Designing a minibinder against a DUF5076 protein

The target was the DUF5076 domain-containing protein from Parvularcula marina.

Target sequence: MVCRTAKGPTQMNDSSPELDVDKSIREAEDARELARVWVANQQLAVVFDETLWDDPAAWGIFLADFMRHIRDAYVDRHGSPPEEVMKRIGEGLRAELASAEA

Starting binder sequence: SREEYRRQLREFGRQLRRWERIRPQFSPELQAFLGLVRYLFGKFEENLDDPESSPEAIAVMYRVLRTEMRRLEREAEEELRRRQ

In silico complex, binder last:
């Protein structure tokens, strides 16, 4: 009997699962995928169309909206206070940006 | 001022509704871009309605929306011209 699941972590890392996209999004006529974001080889791997908007500040608006979606997920799943979730997200962001000068 | 930005928002809204009426005549790429501009429009509207938004934040969002609205207009007019 040949079974790949009998091996250790190597079989568990055989492939990374792609996140599912809801049927309502897949069927929307105006849907546009903005980016694919992965962590692979201990690094962030991002695929996106840099010509999506002419003004790069539009990406900033999107990023803030994404942060609010993350906040809402913590609230919905964990009962977390929204202000504390947003504070913690912001602390991580500011800490990482503070090192950008290097 | 917020009053001036609300007038701009209403003008952008009228422009977007005009394009929406003829959206099926556009290429799939332009239809998708129209959706992206409408997303930015919604964010500008939300920002204007938030009393805690700073004048600087509102100005940034206005400039973003204006930039993308101008691109939308150019591309829409070009596609309509090619259709004659």
């Amino acid at each position: 009997m040949v079974c790949r699941t009998a091996k250790g972590p190597t079989q568990m890392n055989d492939s990374s699962p792609e996140l599912d996209v809801d049927k309502s999004i897949r069927e929307a006529e105006d849907a546009r995928e903005l980016a694919r974001v992965w962590v692979a080889n201990q690094q962030l791997a991002v695929v996106f169309d840099e010509t999506l908007w002419d003004d790069p500040a539009a990406w900033g608006i999107f990023l803030a909206d994404f942060m609010r979606h993350i906040r809402d997920a913590y609230v919905d799943r964990h009962g977390s206070p929204p202000e504390e979730v947003m504070k913690r997200i912001g602390e991580g962001l500011r800490a990482e940006l503070a090192s950008a000068e290097a | 001022s917020r009053e001036e930005y609300r007038r701009q928002l209403r003008e952008f809204g009228r422009q977007l509704r005009r394009w929406e009426r003829i959206r099926p005549q556009f290429s799939p790429e332009l239809q998708a871009f129209l959706g992206l501009v409408r997303y930015l429009f919604g964010k500008f509207e939300e920002n204007l309605d938030d009393p805690e938004s700073s004048p600087e934040a509102i100005a940034v969002m206005y400039r973003v929306l204006r930039t993308e609205m101008r691109r939308l207009e150019r591309e829409a007019e070009e596609e309509l011209r090619r259709r004659q």

All structures and outcomes here were predicted by computation, and none was measured in an experiment.

The first candidate made two changes in the binder's second helix, Ala32→Ser and Tyr39→His. Ala32 had rested against target Arg32, and Tyr39 had hydrogen-bonded to target Asp65. The binder bearing both was predicted to engage the target about as tightly as the starting design, which remained the incumbent, or best design so far. Serine added a hydrogen bond to the backbone of target Asp30, while histidine kept the Asp65 bond and reached target Phe62. Some neighboring packing was lost, perhaps offsetting these additions.

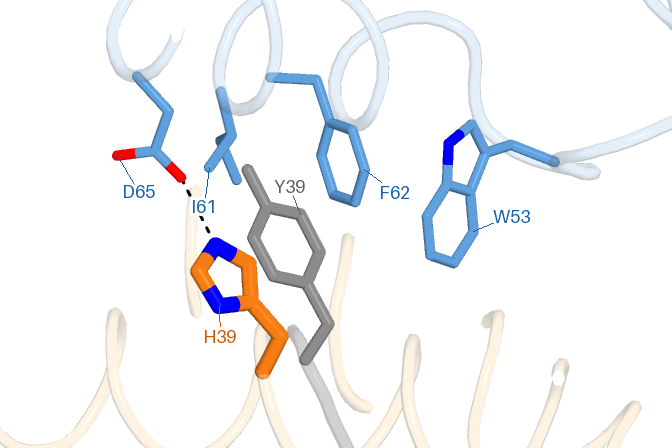
Tyr39→His beside target Trp53, Ile61, Phe62 and Asp65, with the old side chain gray, the new one orange and target residues blue. The close-ups each come from a single predicted structure, whose polar contacts are dashed; some don't hold up in repeat predictions, and the text doesn't count them.

The next candidate combined Tyr39→Met with Met61→Gln and Glu68→Asp in the third helix. Tyr39 had bonded to target Asp65, Met61 had touched target Ile61, and Glu68 had lain against target Trp53 while hydrogen-bonding to the backbone of Asp54 and Asp55. As I read the prediction, this was a large loss for binding. No reliable bound arrangement emerged. Losing a hydroxyl, putting an amide against a hydrophobic residue and shortening the acid's reach could each have contributed.

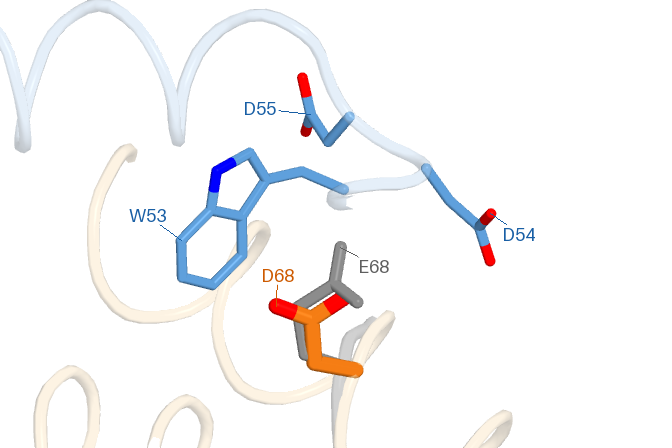
Glu68→Asp beside target Trp53, Asp54 and Asp55.

Met61→Val and Val64→Lys both fell in the third helix, where Met61 had met target Ile61 and Val64 had nestled against target Ala57, Ala58 and Ile61. Bearing these changes, the binder was expected to bind much less strongly. Its position on the target was uncertain. A long, charged lysine probably suited that nonpolar patch poorly, although it was not tried alone.

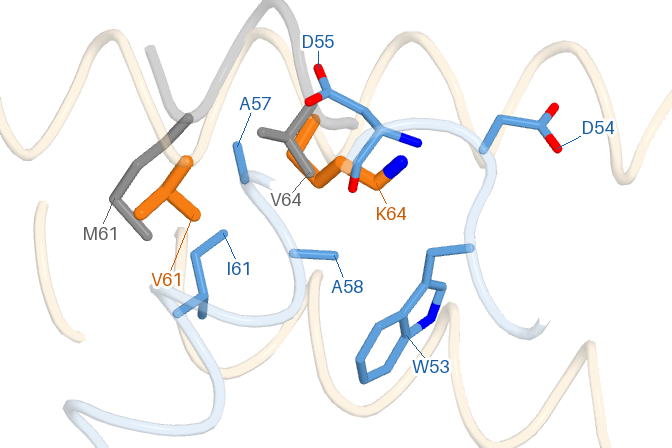
Val64→Lys and Met61→Val near target Trp53, Ala57, Ala58 and Ile61.

On the same helix, Arg63→Lys replaced a residue that only grazed target Asp55, and Glu68→Pro replaced the one bonded to the backbone of target Asp54 and Asp55. Predicted binding after these changes was reduced, and the complex could not be modelled with confidence. Proline cannot make glutamate's side-chain hydrogen bonds and tends to disrupt helices, so it seemed a likelier cause than the conservative lysine.

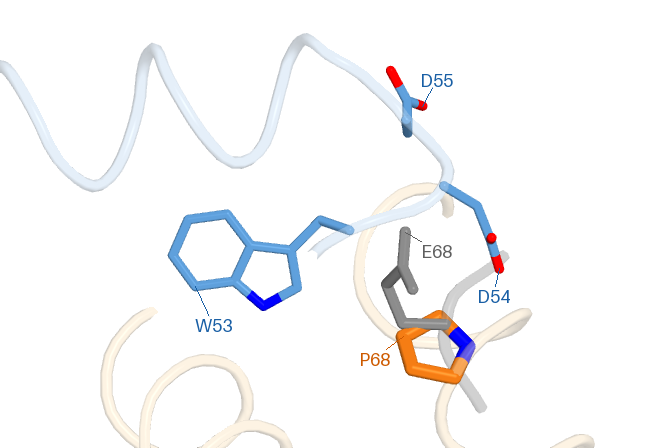
Glu68→Pro beside target Trp53, Asp54 and Asp55.

Leu36→Pro changed a second-helix residue that had sat against target Arg32, Leu52 and Trp53. Against the incumbent, this variant won on predicted affinity and took its place. Proline kept the same partners, and binder Ala32 gained a backbone hydrogen bond to target Arg32, although binder Arg74 lost its salt bridge to target Asp54. The compact ring may have let the helix settle closer to the target's loops.

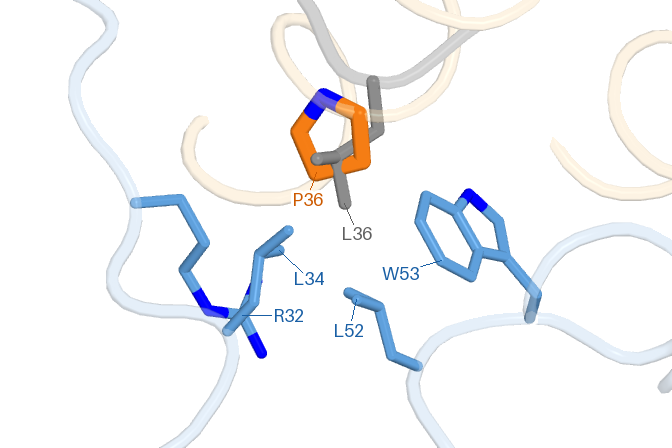
Leu36→Pro among target Arg32, Leu34, Leu52 and Trp53.

With Pro36 in place, the next candidate carried Tyr39→Ser, Leu40→Val and Arg71→Tyr. Tyr39 had contacted target Trp53 and Asp65, and its neighbor Leu40 had touched Trp53 and Ala58. Arg71, in the third helix, had formed a salt bridge with target Asp54 and hydrogen bonds to the backbone of Thr51 and Leu52. This binder was predicted to engage the target far less tightly than the incumbent, and no dependable complex was found. Shrinking two packing residues while removing a well-paired positive charge plausibly took away too much.

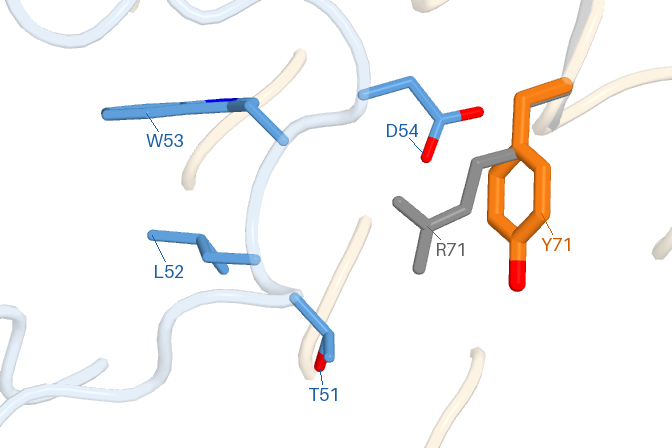
Arg71→Tyr, laid onto the incumbent's pose, near target Thr51, Leu52, Trp53 and Asp54.

Ala32→Asp, Tyr39→Met and Glu68→His came together, altering the binder's contacts with target Arg32, with Trp53 and Asp65, and with the Trp53 to Asp55 loop, respectively. To my eye, the prediction showed a major loss for binding. Aspartate kept alanine's contacts, but methionine held only Trp53, and histidine bonded to the backbone of Asp54 but not Asp55. Binder Leu40 and Thr67 also lost packing. The missing hydrogen bonds offered a plausible explanation.

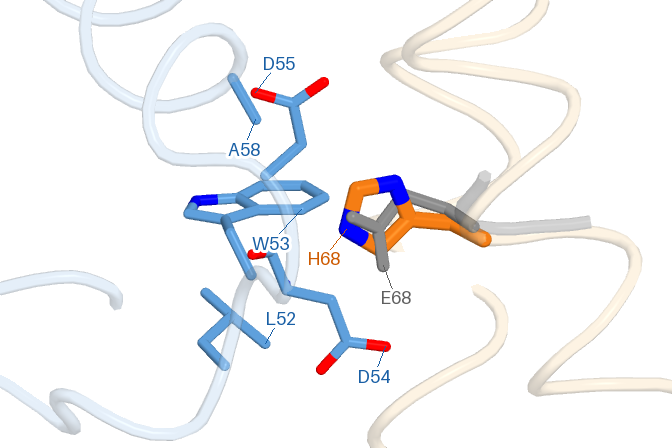
Glu68→His near target Leu52, Trp53, Asp54, Asp55 and Ala58.

Another candidate joined Tyr39→His, Lys43→Arg and Val64→Glu. Tyr39 and Lys43, a turn apart on the second helix, had both engaged target Asp65, the lysine through a salt bridge, while Val64 had covered target Ala57, Ala58 and Ile61. With these changes, the binder was computed to bind far less strongly, and its placement was unreliable. Histidine had been tolerated earlier, so suspicion fell on a charged glutamate in the nonpolar patch, or on a bulkier arginine near target Arg68.

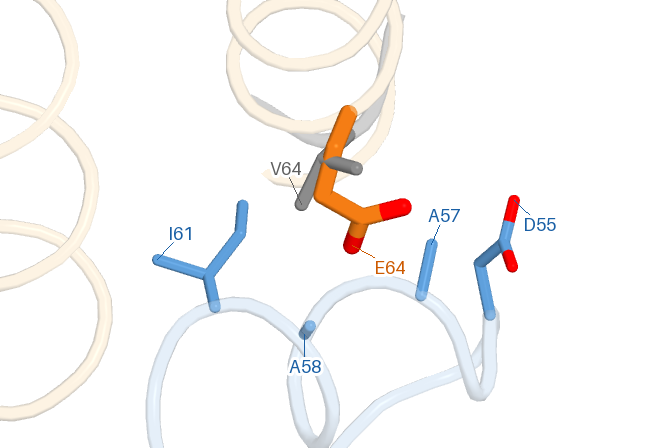
Val64→Glu near target Asp55, Ala57, Ala58 and Ile61.

Tyr39→Ala, made alone, removed the ring that had lain against target Trp53 and hydrogen-bonded to Asp65. Modelled binding afterward was reduced. Alanine made no lasting contact with the target, and the return of binder Arg74's salt bridge to target Asp54 did not compensate. This single change showed that the tyrosine mattered, probably for both its packing and its hydrogen bond.

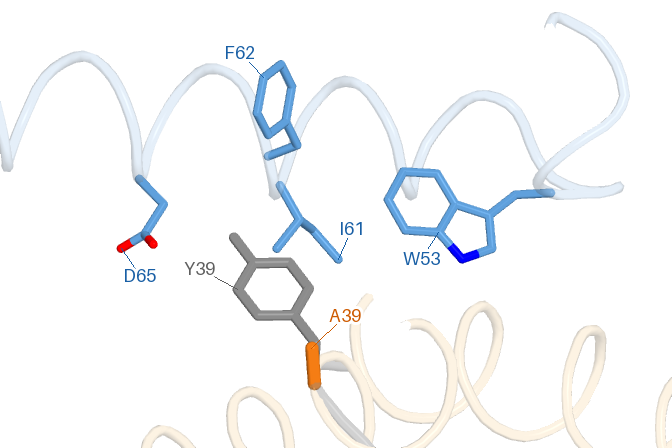
Tyr39→Ala beside target Trp53, Ile61, Phe62 and Asp65.

Phe33→Tyr and Leu40→Ala changed second-helix residues that had touched target Leu52 and target Trp53 and Ala58, respectively. Against the incumbent, the variant lost on predicted affinity. Tyrosine only brushed Leu52, alanine no longer reached the target, and binder Lys43 and Arg71 each gave up some contact. Binder Pro36 gained a backbone hydrogen bond to target Trp53, but the gap left by leucine probably outweighed it.

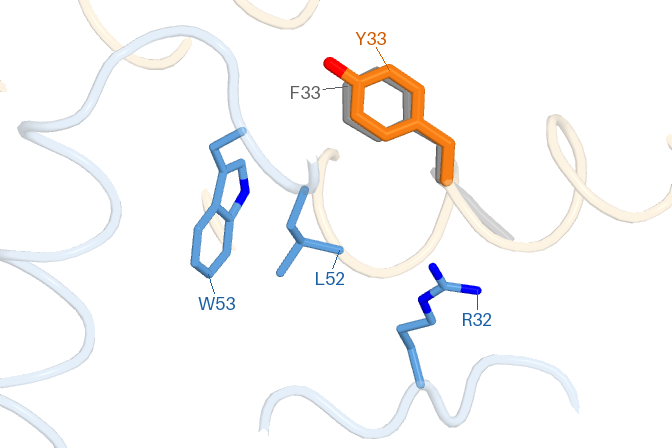
Phe33→Tyr near target Arg32, Leu52 and Trp53.

Pro36→Trp put a large aromatic side chain where proline had met target Arg32, Leu52 and Trp53. The binder bearing it was expected to engage the target much less tightly than the incumbent. Tryptophan touched the same residues, but the backbone hydrogen bond from binder Ala32 to target Arg32 disappeared. That bond had been absent with leucine too, suggesting that bulk here kept the proteins from closing together.

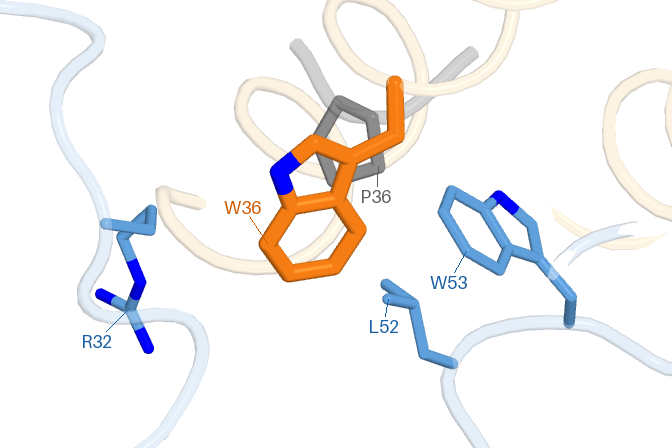
Pro36→Trp among target Arg32, Leu52 and Trp53.

Ala32→Asp was then made alone, at the residue that leaned on target Arg32 and bonded to it through the backbone. I would call it a non-event for predicted binding, and the incumbent stayed. The contacts were unchanged, with no salt bridge despite the opposite charges. This change was therefore unlikely to explain the earlier loss with Tyr39→Met and Glu68→His.

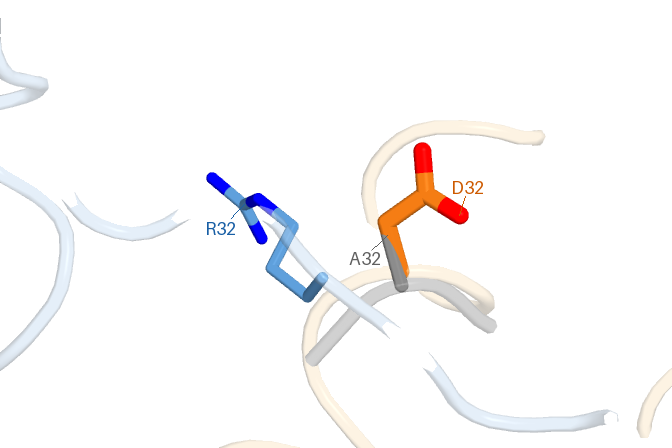
Ala32→Asp beside target Arg32.

Glu20→Arg changed a first-helix residue with no persistent target contact, and Met61→Ile changed the third-helix residue touching target Ile61. Bearing both, the binder was predicted to bind more strongly, and it became the incumbent. Arg20 formed a salt bridge with target Glu29, while the new isoleucine kept methionine's partner. A positive charge suited that acidic loop, and a less flexible side chain may have packed better, but their contributions were not separated.

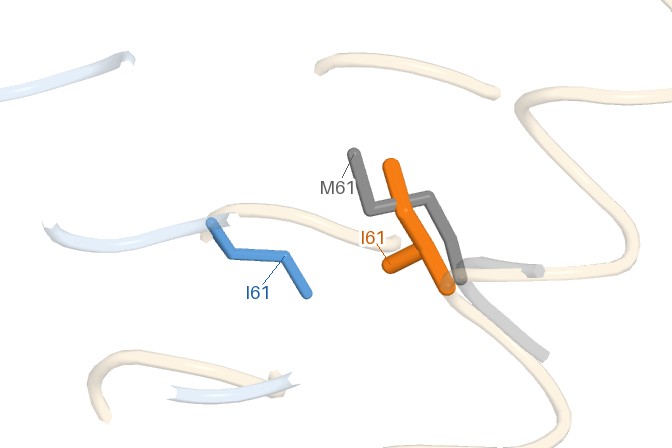
Binder Met61→Ile beside target Ile61.

The following candidate carried Arg20→Leu, Arg23→Asn and Glu68→Lys. The two first-helix arginines had engaged target Glu29 and Asp30, and Glu68 had held the backbone of target Asp54 and Asp55. Computed binding after these changes was greatly reduced. Neither first-helix replacement kept hold of the target. Lysine made a salt bridge with target Asp54 and bonded to the Leu52 backbone, but glutamate's backbone bonds were gone, as was some packing by binder Leu40. The new charge pair apparently could not repay those losses.

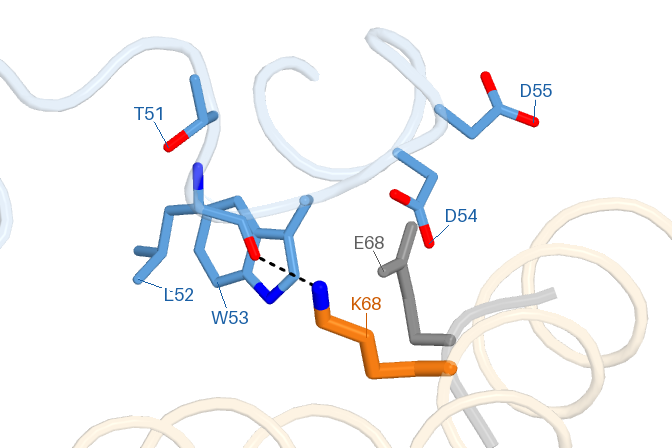
Glu68→Lys near target Thr51, Leu52, Trp53, Asp54 and Asp55.

Arg20→Asn, Arg38→Tyr and Ile61→Tyr changed one residue in each helix. The arginines had formed salt bridges with target Glu29 and Asp30, respectively, and binder Ile61 had touched target Ile61. Against the incumbent, this variant came out behind on predicted affinity. Both salt bridges vanished, and although Tyr61 still met target Ile61, binder Leu40 no longer did. Lost charge pairing and crowding by the ring were both possible causes.

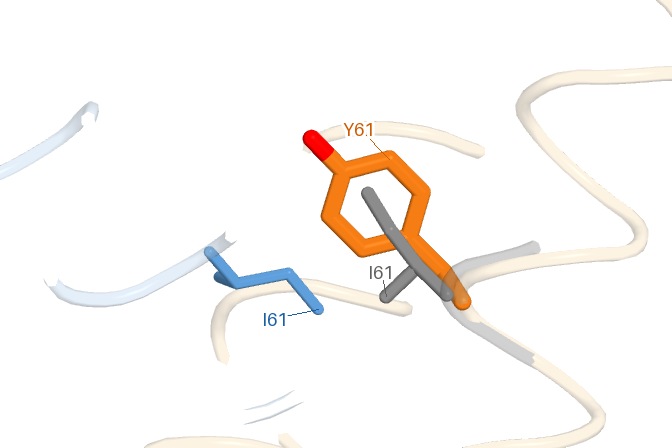
Binder Ile61→Tyr beside target Ile61.

Tyr39→Val, Leu40→Thr and Ile61→Trp altered residues that together had covered target Trp53, Ala58, Ile61, Phe62 and Asp65. The binder bearing them was modelled as engaging the target far less tightly than the incumbent, with no trustworthy bound position. Valine and threonine are short and fit helices relatively poorly, while tryptophan is bulky, so the packing may have failed in several places.

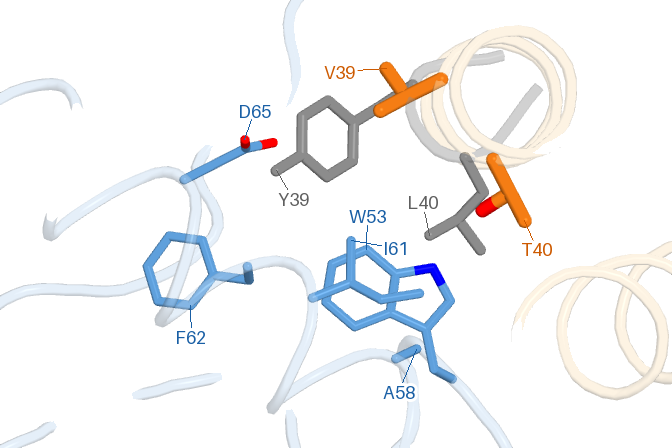
Tyr39→Val and Leu40→Thr near target Trp53, Ala58, Ile61, Phe62 and Asp65.

Next came Tyr39→Met with Val64→Arg. Tyr39 had contacted target Trp53, Phe62 and Asp65, and Val64 had faced target Ala57, Ala58 and Ile61. The way I read it, this was a heavy loss for predicted binding, and the way the proteins met was left uncertain. Methionine could not supply the Asp65 hydrogen bond, and arginine again brought charge to a nonpolar patch. Either could have been responsible.

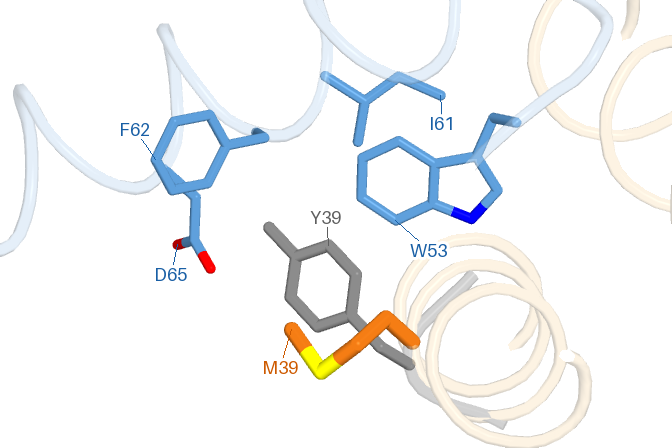
Tyr39→Met, laid onto the incumbent's pose, near target Trp53, Ile61, Phe62 and Asp65.

Trp19→Tyr, Ala32→Gly and Phe33→Tyr were made together. Trp19, in the first helix, had no stable target contact, Ala32 had touched target Arg32, and Phe33 had skimmed target Arg32, Leu52 and Trp53. With these changes, the binder was expected to bind more strongly, making it the new incumbent. Glycine kept only the backbone bond to Arg32, and neither tyrosine added anything, so the contacts did not explain the gain. Tyr33's presence here did suggest that Leu40→Ala had caused their earlier joint loss.

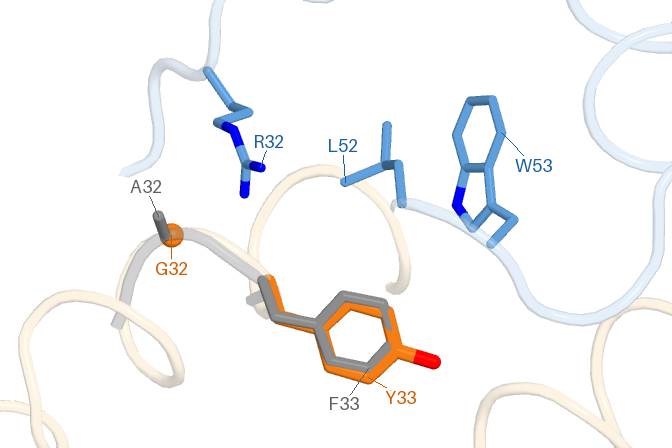
Phe33→Tyr and Ala32→Gly near target Arg32, Leu52 and Trp53.

Gln8→Glu and Ile22→Leu changed first-helix residues that had made no sustained contact with the target. Predicted binding afterward was essentially unchanged, and the incumbent was kept. Neither new side chain engaged the target, which probably explained the tie.

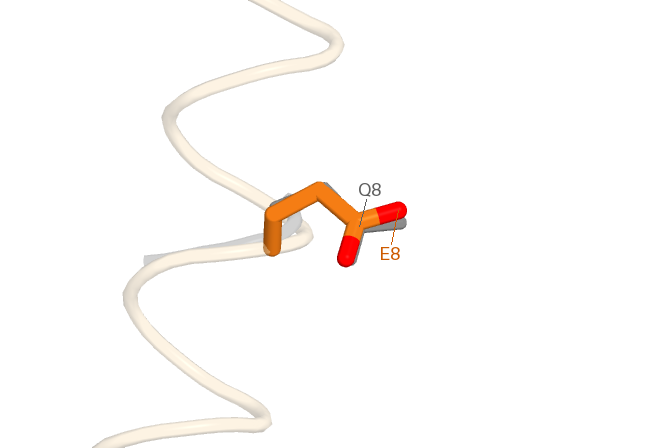
Gln8→Glu, with no target residue close enough to be drawn.

The best design overall carried Trp19→Tyr, Glu20→Arg, Ala32→Gly, Phe33→Tyr, Leu36→Pro and Met61→Ile. It was predicted to bind far better than the starting design, through a confidently modelled interface.

Final binder sequence: SREEYRRQLREFGRQLRRYRRIRPQFSPELQGYLGPVRYLFGKFEENLDDPESSPEAIAVIYRVLRTEMRRLEREAEEELRRRQ

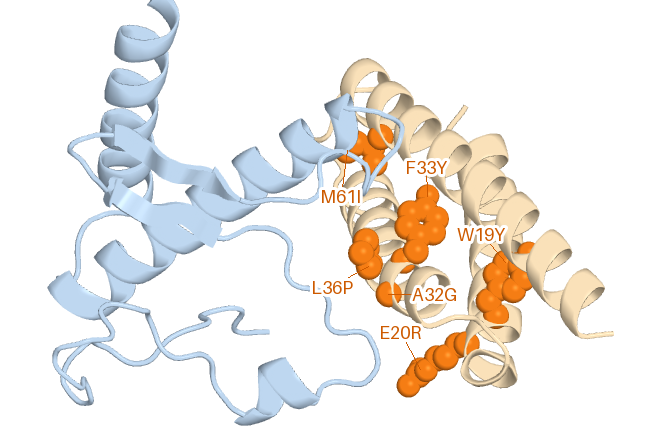
The final complex, with the target pale blue, the binder pale orange and side chains that differ from the start as orange spheres.

The predictions favored a closely fitted hydrophobic center, with binder Leu40, Ile61 and Val64 covering target Trp53, Ala57, Ala58 and Ile61. Beside it, they favored a ring at binder position 39 able to hydrogen-bond to target Asp65, with Lys43 supplying a salt bridge. Compact proline was preferred at binder position 36, while position 32 accepted several small side chains and bonded through its backbone.

Around this center, the favored designs paired binder Arg20, Arg23 and Arg38 with the target's acidic Glu29 and Asp30 loop. They held the target's Thr51 to Asp55 loop with binder Thr67, Glu68 and Arg71, the glutamate bonding to backbone despite the nearby acids. The predictions argued most directly against bulk at binder position 36 and alanine at 39. On the less certain evidence of combined changes, they also argued against shrinking Leu40, placing charge at 64 or large rings at 61, replacing Glu68 and removing the interface arginines.